# Substitutions in a minibinder against a Symmachiella alpha/beta hydrolase family protein

Target sequence: MPLELVRVTTNDEIYLDGALALPEAGVESSLPVDAFLLLHGTGSNFYAPGVLESFAEQAVQAGVPALRMNTRGHDAICSNPGPFGALRGGAAFESIADCRSDLHAGINELLRRGYRRVALVGHSMGGVKAIYTMAQATHPAVSHVVTLSAPRFQHAAYMAHPQAEKFRNDFEAARAFVDDGMPDRLMSITLPLPMLITARNFLEKYGPEDSYDIVKHLPQVGCPVLLLVGTESITRSPVFSNQPEEVGALTAEYPQIEFQTVKEANTNYTGLWDVPFTRVRDWLSRG

Starting binder sequence: MNDENAIIARVYLTLLNSKRRALKFAQDFFEANGTDKEMENDILDRIQKVVDELESKYEYYKARA

The two are predicted to dock like this:
Amino acid sequence: MPLELVRVTTNDEIYLDGALALPEAGVESSLPVDAFLLLHGTGSNFYAPGVLESFAEQAVQAGVPALRMNTRGHDAICSNPGPFGALRGGAAFESIADCRSDLHAGINELLRRGYRRVALVGHSMGGVKAIYTMAQATHPAVSHVVTLSAPRFQHAAYMAHPQAEKFRNDFEAARAFVDDGMPDRLMSITLPLPMLITARNFLEKYGPEDSYDIVKHLPQVGCPVLLLVGTESITRSPVFSNQPEEVGALTAEYPQIEFQTVKEANTNYTGLWDVPFTRVRDWLSRG
Amino acid sequence: MNDENAIIARVYLTLLNSKRRALKFAQDFFEANGTDKEMENDILDRIQKVVDELESKYEYYKARA
């Protein structure tokens, strides 16, 4: 599969890297999109093996270019270069809201290359970022949004979890660090996801405002949205278990939203990496 | 024909070198700012696994160039 390394500059002066996969000459597409922008989850990156790499391969075989892009939140921690110096990044240091700049930079690169209708495909946190961006900073070139295992963000669910005492203690510690003038102090958390994160970003990402909850933002997304969730994820995790009911309730009022389950799939679609593209292709063909 | 594999090999070599620098950055950062050695070691192990995968892909395409 032919690959081209890509570097984009965000509107706040960060360099982000990606890989553009191109169809072979003579392969034509019947799909109503000109390119896919593929967005990684928490702690991942644009070249990690898995569901998005498989998606890119299948997209190219179907005649549609696929760009896998880093967000500034790539990897657990990183240093993102820029024209005016490097900034700390990764899952630990990103504010999720900054993904609006990251996604726009990727979309604008596809536009610069002549791809006028872009579909966003986000895995896990990448799906949350796609929905958030299209609700809060809509880009007119985006014709479709797809999420693969996008989690809910519900503070009340963390507080009701069997490990809620750990979450409460970590949340109080984060608040104390911020109050003591140490907002960038790194913490090791367990719930809702084992990770390193700054005190400030823990409060902002998982706080009671539910700022990144997809159910809050989905009504504001003006283009078709397909959400995929594996039945193993629904069974095993509170960030997915209420989605058939609560996202399903949105589909009655917001007909641009479609929710599908993938039988036996976990959050990473292990052993089923070919299924997400098949579902997206069929969905795009109906529209 | 073999030119395509040489191009792909150079892409993976670029990624491999970038990820080796990311590993070094993370090691140095945790040495200076460490808080949780178990979590930090898990992160370093994940980065090392990606380095190993990229090296394997690089060698695969290099051998076929």

Each reported effect rested on a computed assessment of a predicted structure; nothing was measured.

## The first helix and the connecting loop

Round 1 put methionine in place of Val11 in the binder's first helix, and the variant was predicted to lower affinity relative to the starting design, the first incumbent. Valine had rested against target Leu5. The variant could not be placed reliably, so a poor fit for the longer side chain was only an inference.

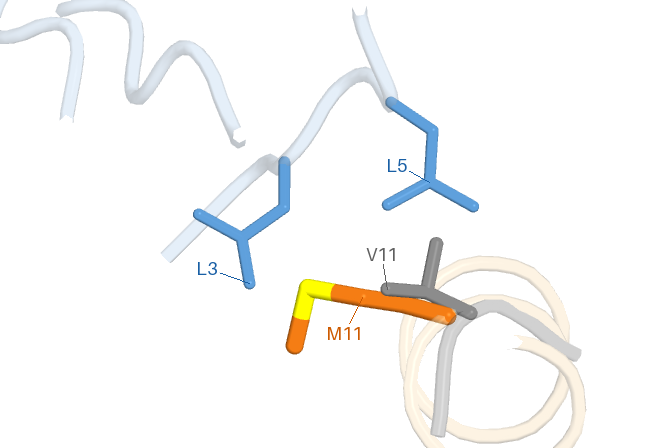
Methionine (orange) in place of Val11 (gray), overlaid on the earlier pose, with target Leu3 and Leu5 (blue). Each close-up shows one of several predicted models, with close polar atoms joined by dashes; the description keeps to bonds found in a majority of the models.

In round 2, the binder bearing arginine in place of Phe29 was predicted to stick far worse than the incumbent. This first-helix ring had sat among target Ile77, Arg88, Phe93 and Leu186. No trustworthy pose emerged, but a positive charge probably suited neither the hydrophobic patch nor the target arginine.

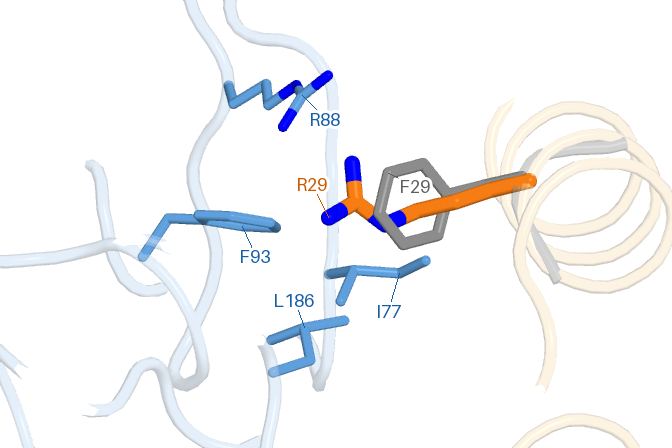
Arginine in place of Phe29, overlaid on the earlier pose, with target Ile77, Arg88, Phe93 and Leu186.

With methionine in place of Thr14 in round 3, the modelled interaction lost strength against the incumbent. Threonine had touched target Leu5 from one helical turn beyond binder Val11. Methionine's position was uncertain, though its length may have been awkward here.

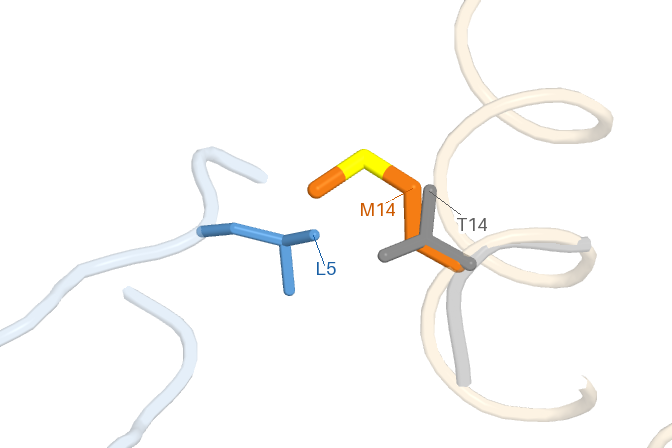
Methionine in place of Thr14, overlaid on the earlier pose, with target Leu5.

Round 4 tried isoleucine in place of Thr14, and predicted affinity sank below the incumbent's, again without a dependable pose. Isoleucine is branched like threonine, so methionine's long reach could not explain both results. Both replacements were larger and lacked the hydroxyl, and either difference might have mattered beside target Leu5.

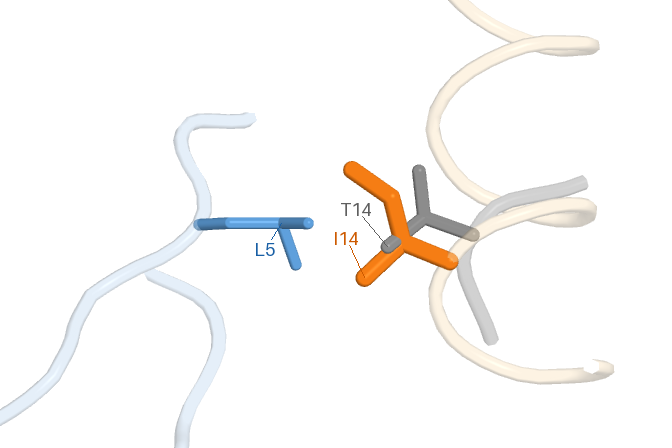
Isoleucine in place of Thr14, with target Leu5.

Round 5 placed leucine in place of Asp36 in the binder's loop, and computed affinity was flagged as down. Aspartate had lain against target Ser188 and hydrogen-bonded to it. Leucine's side chain cannot form that bond, a plausible cause, although the variant's placement was unresolved.

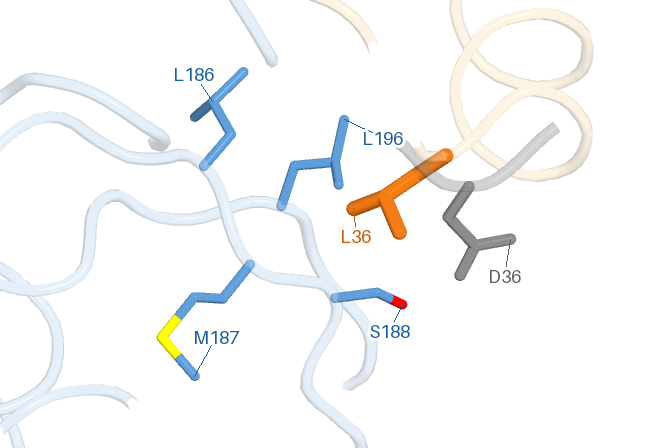
Leucine in place of Asp36, with target Leu186, Met187, Ser188 and Leu196.

Swapping in methionine in place of Phe30 in round 6 gave a weaker predicted binder. The first-helix ring had spanned target Ile77 and Leu196. A flexible chain might fill that space less well, but no reliable pose showed it. The starting design remained the incumbent.

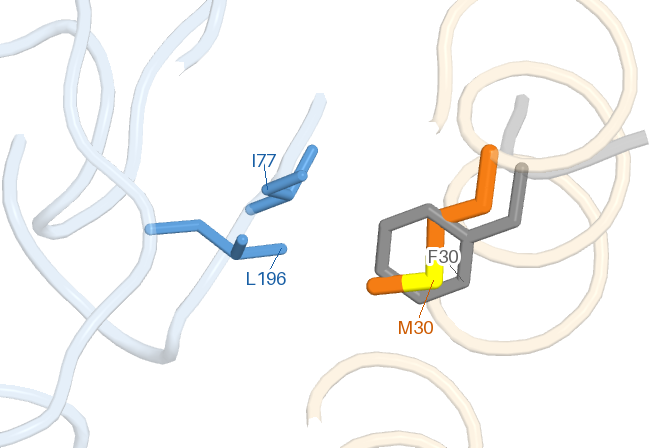
Methionine in place of Phe30, with target Ile77 and Leu196.

## The target's N-terminal region

Round 7, lysine in place of Ser18, was annotated as greatly enhancing predicted affinity. Serine had made no steady target contact from the first helix, whereas lysine formed a salt bridge with Asp17 on a target strand. That pairing apparently outweighed both the like charge of nearby target Arg7 and the loss of binder Lys19's hydrogen bond to target Tyr47. This variant became the incumbent.

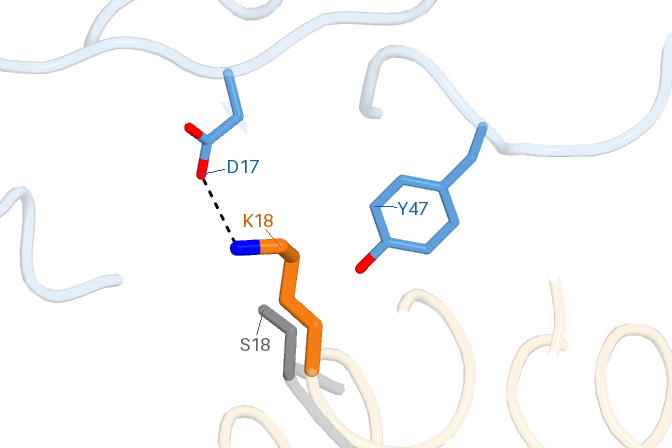
Lysine in place of Ser18, with target Asp17 and Tyr47.

In round 8, the binder with glutamine in place of Ile8 was expected to hold the target better than the incumbent. Isoleucine, early in the first helix, had lacked a lasting partner. Glutamine leaned on target Pro2 and hydrogen-bonded to the backbone of target Leu3, a bond unavailable to a hydrocarbon side chain. The substitution was carried forward.

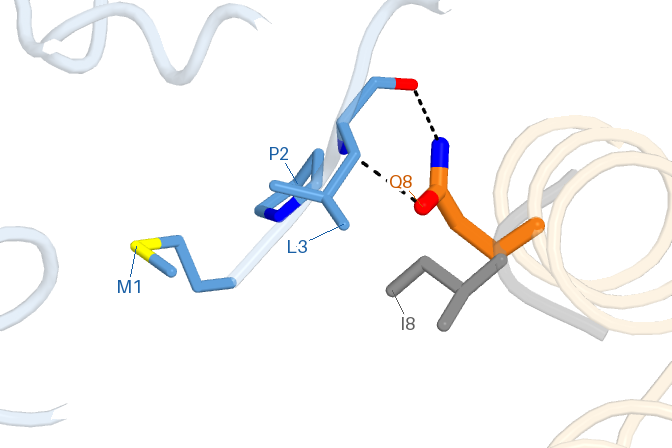
Glutamine in place of Ile8, with target Met1, Pro2 and Leu3.

## Around target Ser188, Ile77 and Asp17

With glutamate in place of Asp36 in round 9, the modelled interaction kept about the incumbent's strength. The longer acid retained the hydrogen bond to target Ser188, though not the packing. Together with the leucine result, this suggested that the polar contact mattered more. Aspartate stayed.

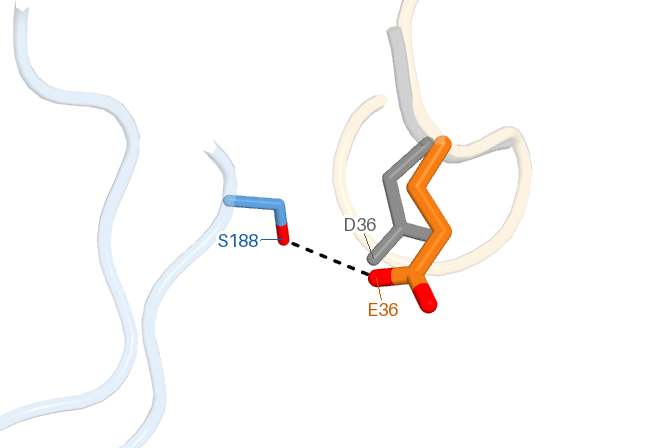
Glutamate in place of Asp36, with target Ser188.

Round 10 tested tyrosine in place of Ala26 in the first helix, and predicted affinity stayed roughly level. Alanine had touched target Ile77; tyrosine contacted both Ala76 and Ile77 and hydrogen-bonded to their backbones. Meanwhile binder Phe25 traded target Cys78 and Ser79 for Arg88, and binder Phe29 lost target Phe93. Gains and losses may have cancelled, and alanine was retained.

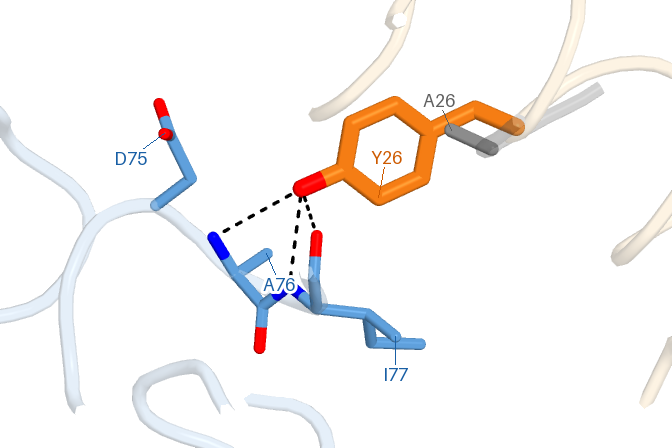
Tyrosine in place of Ala26, with target Asp75, Ala76 and Ile77.

For round 11, tyrosine in place of Lys18, computed affinity was marked down from the incumbent. The salt bridge to target Asp17 vanished, and the ring only grazed that residue and target Arg7. Since both serine and tyrosine fared worse than lysine, charge seemed more useful here than bulk. Lysine stayed.

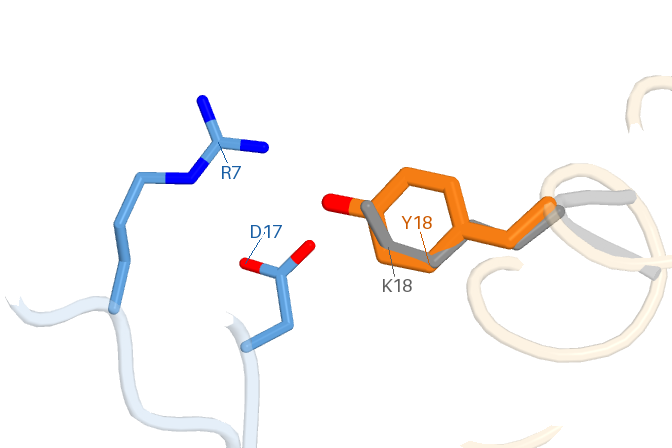
Tyrosine in place of Lys18, with target Arg7 and Asp17.

Round 12 brought isoleucine in place of Phe30, and the binder ended up weaker in prediction. Isoleucine scarcely reached target Ile77 and lost Leu196, while binder Thr35 came away from target Leu186. Hydrophobic character alone appeared insufficient, and the substitution was dropped.

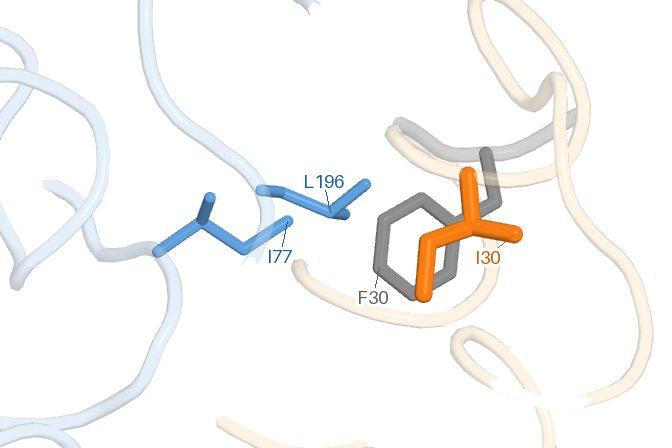
Isoleucine in place of Phe30, with target Ile77 and Leu196.

Round 13, glutamine in place of Phe30, was annotated as sharply lowering predicted affinity. Glutamine lost target Ile77 and merely brushed Leu196. Binder Glu4 and Thr35 lost contact with target Pro2 and Leu186, respectively, although binder Phe25 gained target Arg88. All three replacements pointed to a need for the large ring, with polarity probably adding a further cost. Phenylalanine stayed.

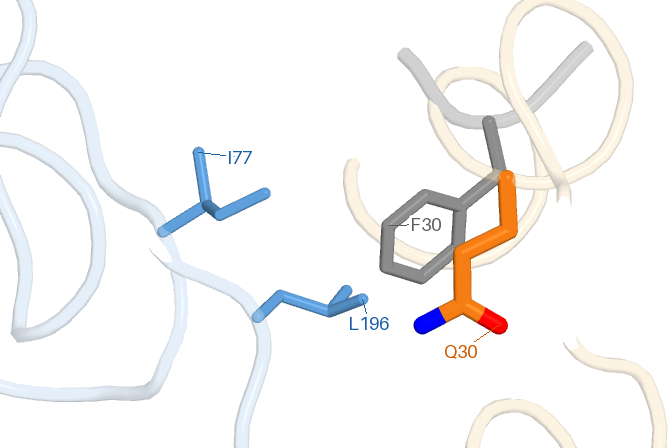
Glutamine in place of Phe30, with target Ile77 and Leu196.

## Around target Tyr47, Pro49 and Asp75

In round 14, the binder carrying alanine in place of Lys19 was predicted to stick better than the incumbent. This first-helix position gave up a salt bridge with target Asp75 but stayed against Tyr47, and binder Val50 gained contact with target Ala48. The smaller side chain may have let that target loop settle more snugly. The variant became the incumbent.

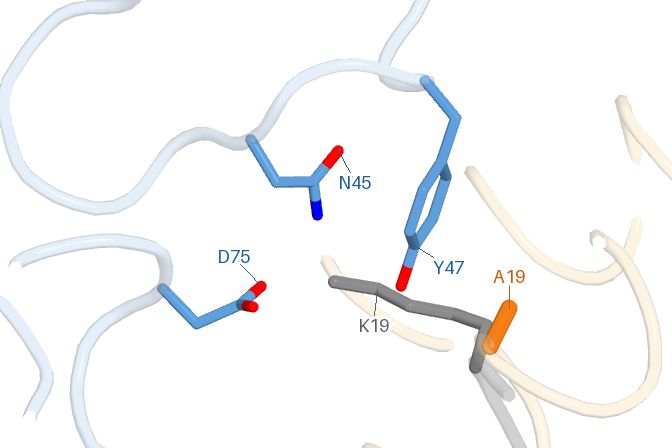
Alanine in place of Lys19, with target Asn45, Tyr47 and Asp75.

With histidine in place of Ile47 in round 15, the computed interaction roughly matched the incumbent's strength. Isoleucine, in the binder's second helix, had made no consistent target contact. Histidine reached target Asp75, but touching it without a hydrogen bond or salt bridge seemed to add little. Isoleucine was kept.

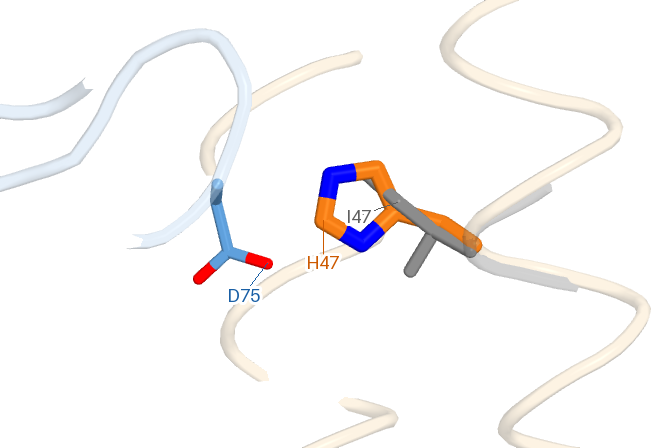
Histidine in place of Ile47, with target Asp75.

Round 16 put aspartate in place of Glu53 in the binder's second helix, and predicted affinity rose above the incumbent's. Both acids rested on target Pro49, and aspartate also lay near the like charge of the target's own Glu53. These contacts did not explain the gain. The substitution was carried forward.

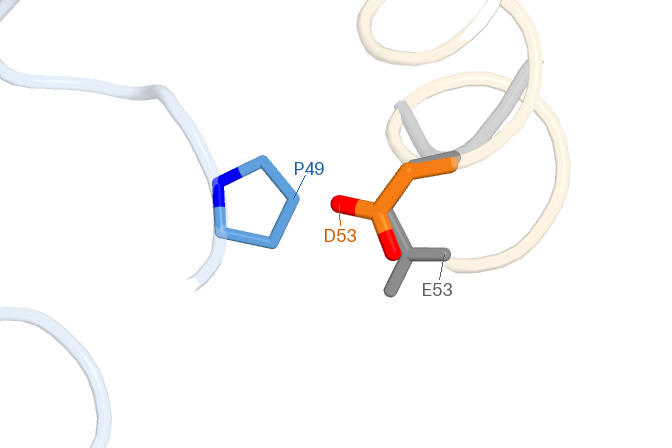
Aspartate in place of binder Glu53, with target Pro49.

## The whole interface

The best design came from round 16 and combined Gln8, Lys18, Ala19 and Asp53. It was predicted to bind far better than the start, with a confidently modelled interface.

Final binder sequence: MNDENAIQARVYLTLLNKARRALKFAQDFFEANGTDKEMENDILDRIQKVVDDLESKYEYYKARA

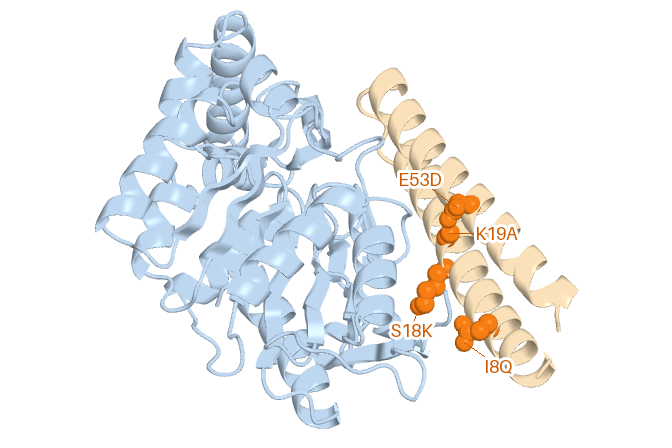
The final complex, with the target pale blue, the binder pale orange and side chains that differ from the start as orange spheres.

The predictions favored a hydrophobic center, with binder Phe29 and Phe30 covering target Ile77, Phe93, Leu186 and Leu196. Binder Phe25, Met39 and Ile43 extended that surface, and binder Leu15, Val50 and Leu54 met target Tyr47, although these six were never varied. Compact binder side chains were preferred at Val11 and Thr14, beside target Leu5, and at Ala19, beside target Tyr47.

Among polar groups, the predictions favored lysine at binder position 18 for target Asp17, glutamine at 8 for the target's N-terminal backbone, either acid at 36 for target Ser188, and aspartate over glutamate at 53. They argued against replacing the rings at 29 and 30, especially with charged or polar residues, and against enlarging 11 or 14, removing the charge at 18, or making 36 hydrophobic.